# Fitting a minibinder to a CsoR family regulator

This site on a CsoR family transcriptional regulator from unclassified Lachnospiraceae mixes two kinds of chemistry. Its helices present methionines, leucines, isoleucines and valines among lysines and acidic side chains. How can a binder cover the oily surface without stripping water from charges that it cannot pair?

All structures and outcomes here are computed predictions, and none comes from an experiment.

Target sequence: MEENSLTQTEQHEHHHSHSHTHDEKEIRAIINRVSRSIGHLQKVKSMLEEGEDCSDVLIQMMAVRSELKSTGKLLLKEHMEHCMVEAVAEKDEESIDKLEKAIDMFVND

Starting binder, 83 residues: QKHKLSAKEGRFLILAAFVEAGLKYDDEDVREAWNITREKIEEMRKIKDPKEQAKAAEEILKFAKEEIAKIKKRKEAREKAAQ

The two are predicted to dock like this:
């Protein structure tokens, strides 16, 4: 029997498993939205490098901000739905504190 | 009522209500109601007796639902007047 102890990199990682099939589809959609915003923001960077009109750059920058806000709303919704599937009694106070802070940042943005 | 909410369960339902409201309305009234509700949650968390804390959480949940319902009714009235 072969052991591959040196081929695996051990690191201090904080991993949360997203192994639910429903979670995988929903997280994929959010990742796709983020990928599109990265491409859009890369265009904004290129507009600045090429010296395009400042007003046009600002319009595109605000569009990216709006896209990210929309994606954040979806992520927050999915997170709340995931938390409701898990027993709330098992959630520690720190997890609920983090959720409350995320909602505060979202609502007061 | 057959089932009483713990303070933690009540707090979680309050948070869920504001996520839903923030997704739908995204306006100043939601922000104001949220800020008031956060202050109430902070006062609730200072309560030592779990039964009293749970009662406070239920009262805050009722407050939050009532404020969100008022926001919904104002939005519906404005949409109807604009038709």
């Amino acid at each position: 029997m072969e052991e591959n102890s040196l081929t695996q990199t051990e690191q201090h990682e904080h991993h949360h498993s997203h192994s639910h099939t429903h979670d995988e589809k929903e997280i994929r959609a959010i990742i796709n939205r983020v990928s599109r915003s990265i491409g859009h923001l890369q265009k904004v960077k290129s507009m600045l490098e090429e010296g395009e009109d400042c007003s046009d750059v600002l319009i595109q920058m605000m569009a990216v901000r709006s896209e990210l806000k929309s994606t954040g709303k979806l992520l927050l919704k999915e997170h709340m739905e995931h938390c409701m599937v898990e027993a709330v009694a098992e959630k520690d106070e720190e997890s609920i504190d983090k959720l409350e802070k995320a909602i505060d940042m979202f609502v007061n943005d | 009522q057959k089932h009483k909410l713990s303070a933690k369960e009540g707090r979680f339902l309050i948070l869920a209500a504001f996520v839903e409201a923030g997704l739908k309305y995204d306006d100043e009234d939601v922000r104001e109601a949220w800020n008031i509700t956060r202050e109430k949650i902070e006062e609730m968390r200072k309560i030592k007796d779990p039964k009293e804390q749970a009662k406070a959480a239920e009262e805050i949940l009722k407050f939050a639902k009532e404020e969100i319902a008022k926001i919904k009714k104002r939005k519906e009235a404005r949409e109807k007047a604009a038709q």

Each variant changes the current lead, the best binder so far, and is compared with it. Residues belong to the binder unless identified as the target's.

## The face of the first helix

Is alanine 16 to arginine good or bad for binding, given that Ala16 only grazes target Met80?

Good, by prediction, and this variant becomes the current lead. Arg16 rests against target Met80, probably because its long hydrocarbon stem reaches surface that a methyl group cannot.

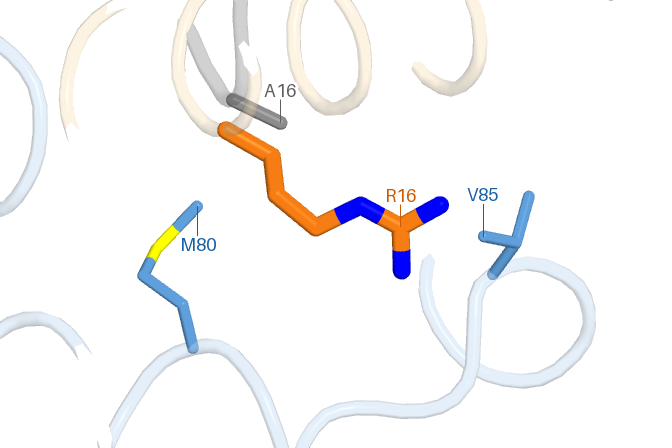
Alanine 16 to arginine near target Met80 and Val85, with the old side chain gray, the new one orange and target residues blue. These views use one predicted model apiece and draw its polar contacts as dashes; only those that persist from model to model count as bonds in the text.

Val19 sits among target Leu76, Lys77, Met80 and Ile103, while Arg31, on the second helix, meets target Val107 and Asn108. Would valine 19 to phenylalanine with arginine 31 to histidine make the complex more or less stable?

Far less stable, in the model. Both positions keep their partners, but Gly22, Leu23 and Asp27 each lose a contact with a target lysine. The bulky Phe19 may wedge that region open, though His31 could also contribute.

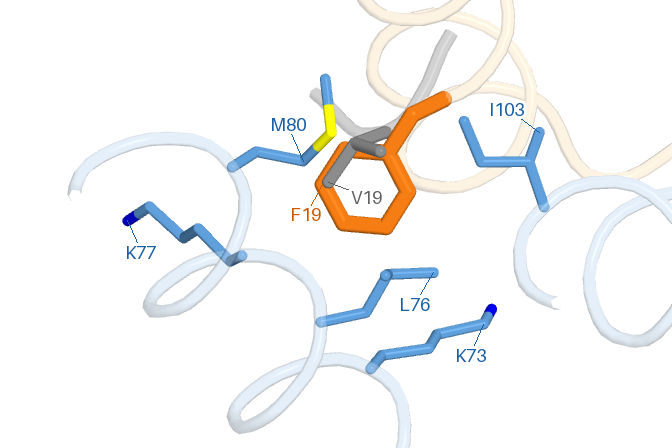
Valine 19 to phenylalanine among target Leu76, Lys77, Met80 and Ile103.

Leu15 touches target Leu99, Glu100 and Ile103, and Leu23 lies against target Lys73 and Lys77. Is complex formation favoured or disfavoured by leucine 15 to glutamine with leucine 23 to phenylalanine?

It is predicted to be disfavoured, even though Gln15 adds a hydrogen bond to the backbone of target Ile96 and Phe23 reaches target Leu74. Placing an amide among oily neighbours may cost more than these contacts repay.

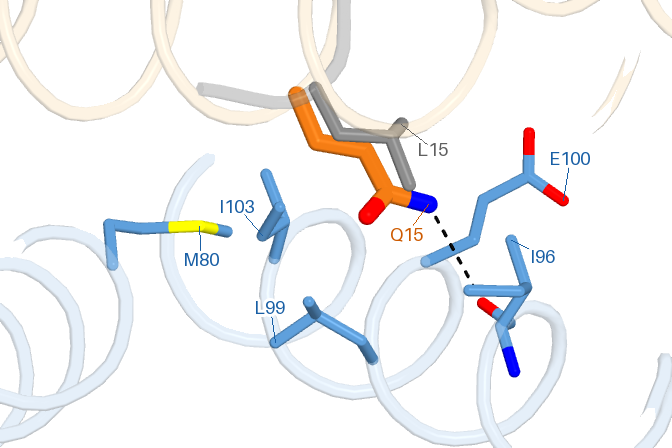
Leucine 15 to glutamine near target Ile96, Leu99, Glu100 and Ile103.

Lys8 touches target Val88 and Ile96 and hydrogen-bonds to the backbone of target Lys91. Arg11 also touches target Ile96 and forms salt bridges with target Glu93, Asp97 and Glu100. Would lysine 8 to leucine with arginine 11 to leucine be a step backward?

No, it is a predicted step forward, and both changes join the current lead. Both leucines contact target Ile96, and Leu8 also lies along target Lys91 and Glu93. Nonpolar cover may be worth more here than salt bridges that compete with water.

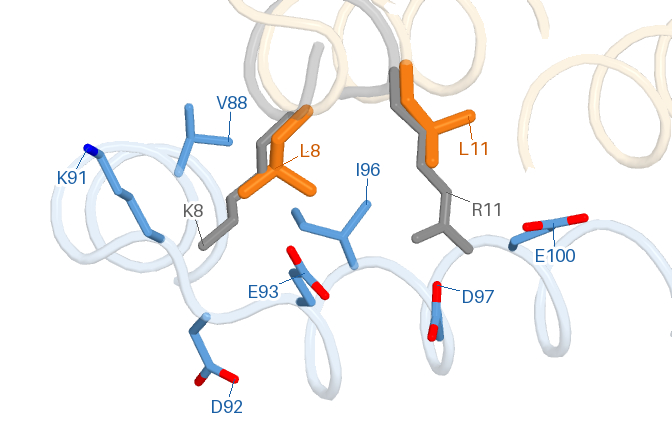
Lysine 8 to leucine and arginine 11 to leucine near target Lys91, Glu93, Ile96 and Asp97.

Phe12 covers target Met80, Met84 and Val88, and Asn35, on the second helix, hydrogen-bonds to target Asn108. Would passing over phenylalanine 12 to isoleucine with asparagine 35 to threonine mean missing a better binder?

No, predicted binding declines sharply. The model finds no reliable bound arrangement, so contacts cannot show which change is responsible.

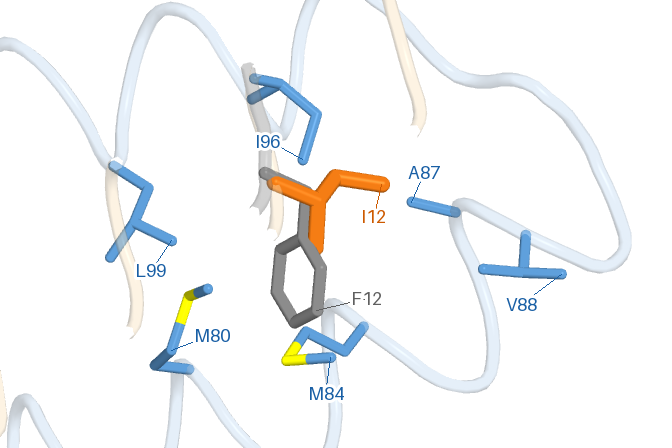
Phenylalanine 12 to isoleucine near target Met80, Met84 and Val88.

## The target's acidic stretch and methionine patch

Leu8 meets target Lys91, Glu93 and Ile96, while Arg45, on the second helix, pairs with target Asp97 and Glu100. Is leucine 8 to isoleucine with arginine 45 to methionine good or bad for binding?

Very bad, by prediction, and the binder cannot be placed with confidence. Methionine cannot form arginine's salt bridges, which is a plausible cause, but the altered branching at position 8 may matter too.

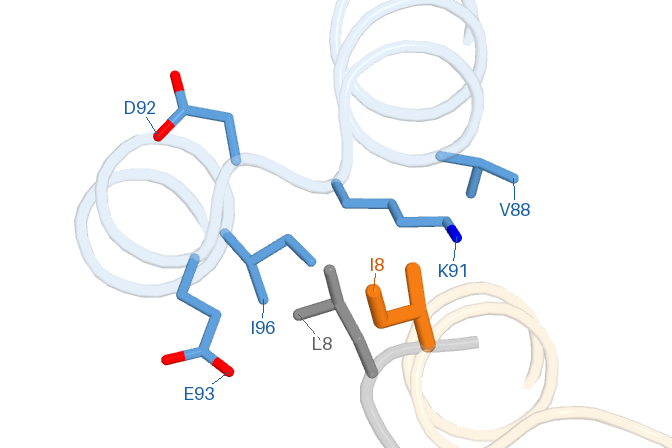
Leucine 8 to isoleucine near target Lys91, Glu93 and Ile96.

On the second helix, Trp34 spans target Glu100, Ile103 and Val107 and hydrogen-bonds to target Asp104, while Arg38 forms salt bridges with both acids. Would tryptophan 34 to tyrosine with arginine 38 to asparagine raise or lower the stability of the complex?

Computed stability falls greatly, and no dependable structure emerges. A smaller ring and a short, neutral amide probably cannot supply the same surface cover and charge pairing.

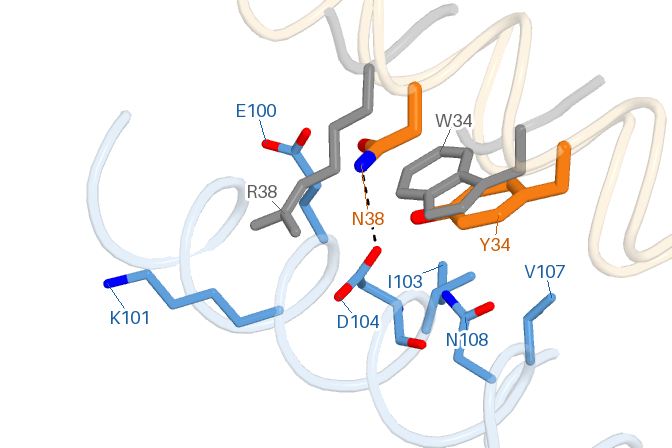
Tryptophan 34 to tyrosine and arginine 38 to asparagine near target Glu100, Ile103, Asp104 and Val107.

Does phenylalanine 12 to glycine, which removes the ring lying on target Met80, Met84 and Val88, favour or disfavour complex formation?

It disfavours it in the model. Gly12 only brushes target Met84. This lone change shows the value of Phe12, which probably comes from filling the hydrophobic patch, although glycine may also loosen the helix.

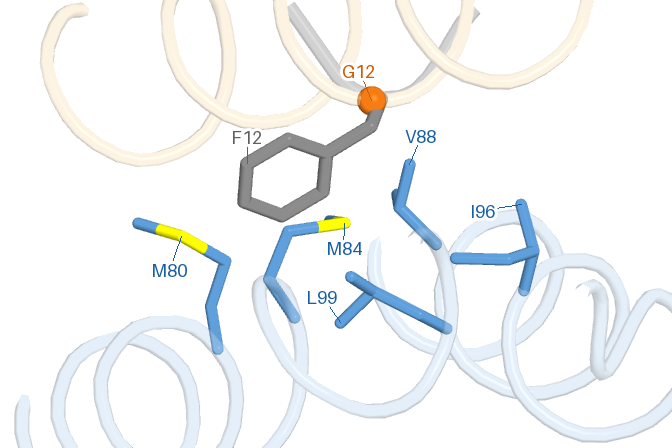
Phenylalanine 12 to glycine near target Met80, Met84 and Val88.

Phe12 occupies that same patch, while Phe18, further along the helix, just grazes target Ile103. Would phenylalanine 12 to isoleucine with phenylalanine 18 to valine set the binder back?

Yes, predicted binding worsens greatly. Ile12 touches target Met84, Ala87 and Ile96 but gives up target Met80 and Val88. A branched chain may fit poorly where a flat ring lay, and losing Phe18 could disturb the binder's own fold.

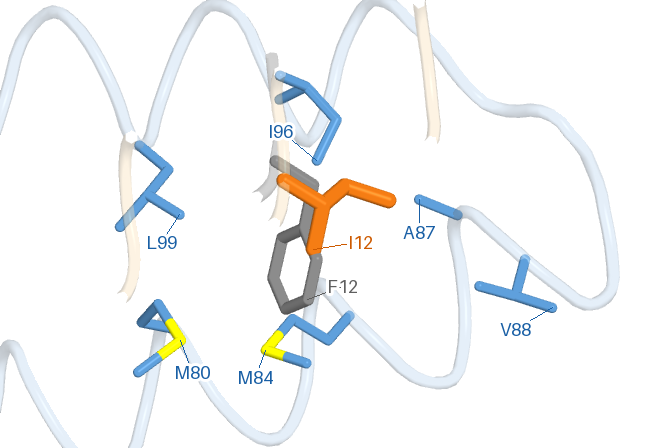
Phenylalanine 12 to isoleucine near target Met84, Ala87 and Ile96.

## The two ends of the interface

Glu9, on the first helix, scarcely reaches target Val88, and Asp27, on the second, forms salt bridges with target Lys69 and Lys73. Would leaving out glutamate 9 to aspartate with aspartate 27 to tyrosine forfeit a better binder?

No, expected binding is much weaker, with no trustworthy placement on the target. Removing the negative charge beside two lysines is the likelier cause.

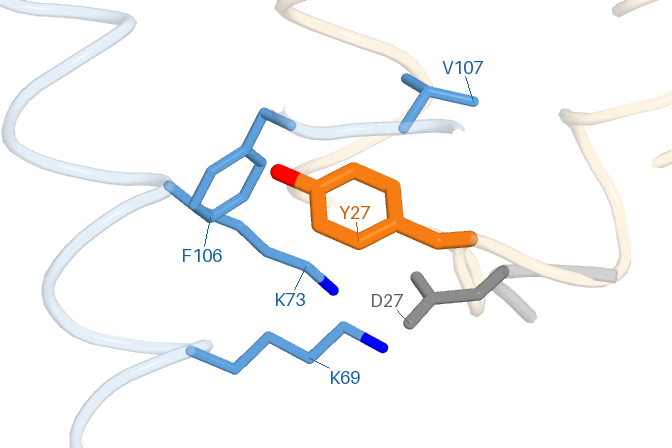
Aspartate 27 to tyrosine near target Lys69 and Lys73.

Leu8 lies on target Lys91, Glu93 and Ile96. Arg31, though near the like charge of target Lys69, touches target Asn108 and hydrogen-bonds to the backbone of target Val107. Is leucine 8 to lysine with arginine 31 to asparagine good or bad for binding?

Very bad, as computed, and the bound geometry is uncertain. Earlier leads accommodated Lys8, which casts suspicion on shortening Arg31, but those leads also differed at position 11.

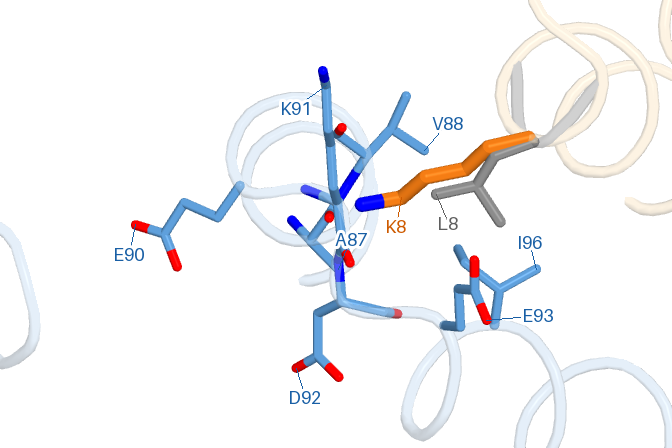
Leucine 8 to lysine, laid onto the earlier design's pose, near target Lys91, Glu93 and Ile96.

Asp27 pairs with target Lys69 and Lys73, whereas Ile41, on the same helix, hardly meets target Glu100. With aspartate 27 to tryptophan and isoleucine 41 to arginine, would the complex be more or less stable?

Much less stable, by prediction, and without a credible bound structure. Both variants that put a ring at position 27 fare badly, suggesting that the small acid matters, although neither isolates it.

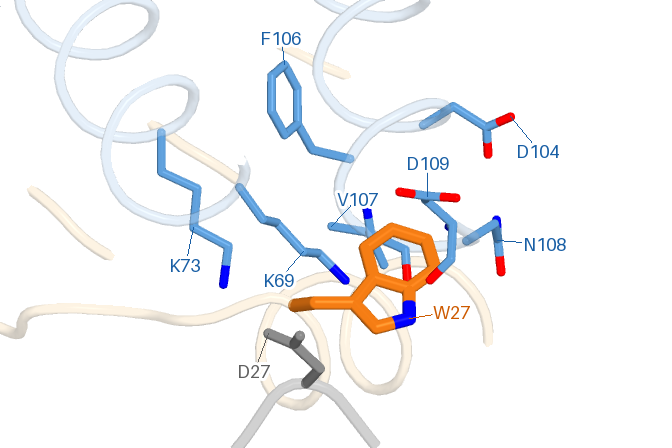
Aspartate 27 to tryptophan, laid onto the earlier design's pose, near target Lys69, Lys73 and Val107.

## In and around the hydrophobic patch

On the first helix, Leu11 touches only target Ile96, and Glu20 has no lasting target contact. Is complex formation favoured or disfavoured by leucine 11 to tyrosine with glutamate 20 to tyrosine?

Favoured, in the model, and both changes enter the current lead. Tyr11 keeps target Ile96 and hydrogen-bonds to target Asp97 and Glu100. Tyr20 lies against target Lys77 and Met80 and hydrogen-bonds to target Glu81. Tyrosine seems suited to these borders, offering a ring to nonpolar surface and a hydroxyl to acids, though each change's share is unknown.

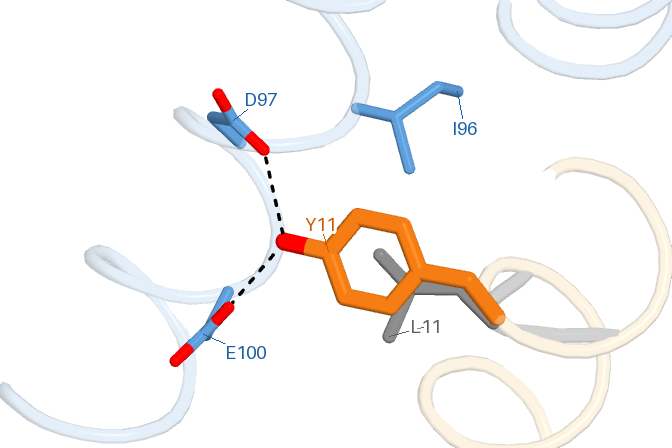
Leucine 11 to tyrosine near target Ile96, Asp97 and Glu100.

Phe12 now contacts target Met80, Met84, Val88 and Leu99, and the backbone of Gly22 hydrogen-bonds to target Lys73. Would phenylalanine 12 to glycine with glycine 22 to leucine be a step backward?

Yes, modelled binding worsens. Leu22 keeps the hydrogen bond and adds packing against target Lys73, Ile103 and Val107, but Gly12 merely skims target Met84. The new packing apparently cannot make up for the missing ring.

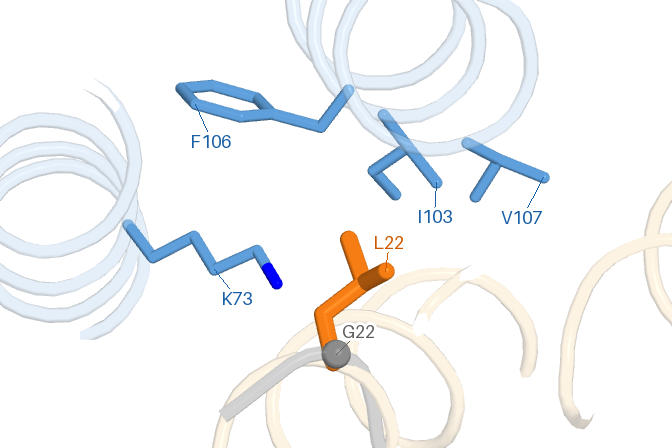
Glycine 22 to leucine near target Lys73, Ile103 and Val107.

Neither Gly10, on the first helix, nor Glu39, on the second, holds a steady contact with the target. Would skipping glycine 10 to glutamine with glutamate 39 to serine mean missing a better binder?

No, predicted binding is about the same, and the current lead stays. The new side chains do not engage the target either, which probably explains the indifference.

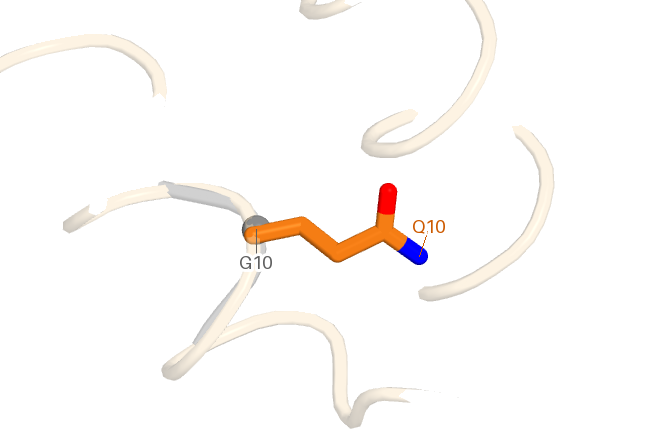
Glycine 10 to glutamine, with no target residue close enough to be drawn.

Phe12 covers the target's methionine patch, while Ile36, on the second helix, has no persistent target partner. Is phenylalanine 12 to glycine with isoleucine 36 to lysine good or bad for binding?

Bad, by prediction. Gly12 barely reaches target Met84, and Lys36 finds no partner on the target. The decline resembles that for Gly12 alone, so the lost ring is probably explanation enough.

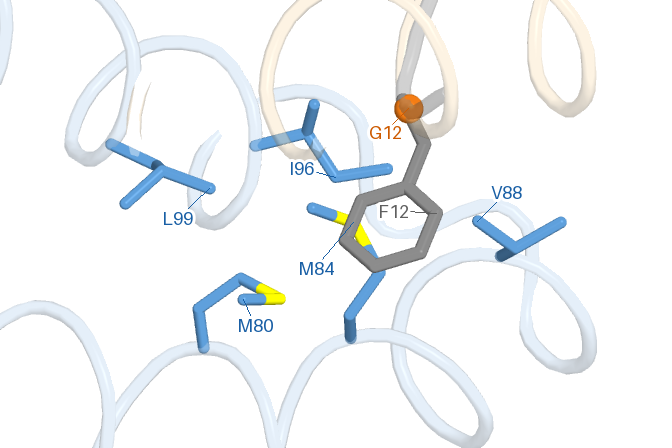
Phenylalanine 12 to glycine near target Met80, Met84, Val88 and Leu99.

## The whole interface

The best design carries lysine 8 to leucine, arginine 11 to tyrosine (by way of leucine), alanine 16 to arginine and glutamate 20 to tyrosine. It is predicted to bind far better than the starting binder, and its interface is modelled with confidence.

Final sequence: QKHKLSALEGYFLILRAFVYAGLKYDDEDVREAWNITREKIEEMRKIKDPKEQAKAAEEILKFAKEEIAKIKKRKEAREKAAQ

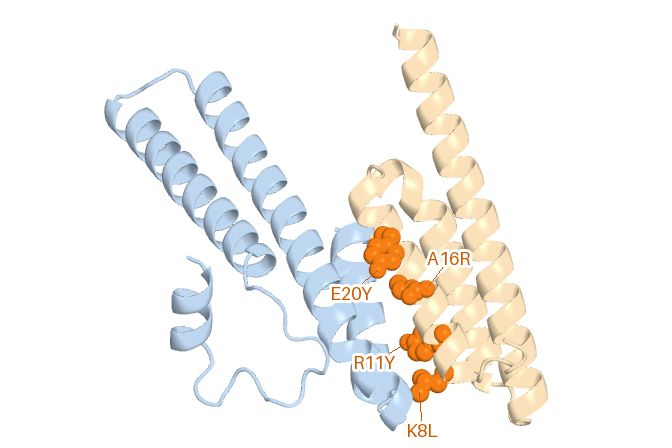
The final complex, with the target pale blue, the binder pale orange and side chains that differ from the start shown as orange spheres.

What does this target want from a binder? The predictions favour a hydrophobic centre on the first helix, with Phe12 over the target's methionines and Leu15, Val19 and Leu23 continuing the strip. Around it, they favour Leu8 beside target Ile96, the long Arg16 on target Met80, and tyrosines at positions 11 and 20, where oily surface meets acids.

On the second helix, they favour the broad ring of Trp34 amid matched polar groups: Asp27 facing the target's lysines, Arg38 and Arg45 facing its acids, and Arg31 and Asn35 hydrogen-bonding around target Asn108.

Only positions 12 and 16 are tested alone, so the other preferences are less certain. Within that limit, the predictions argue against removing the ring at position 12, crowding position 19, making position 15 polar, or neutralising the second helix's paired charges.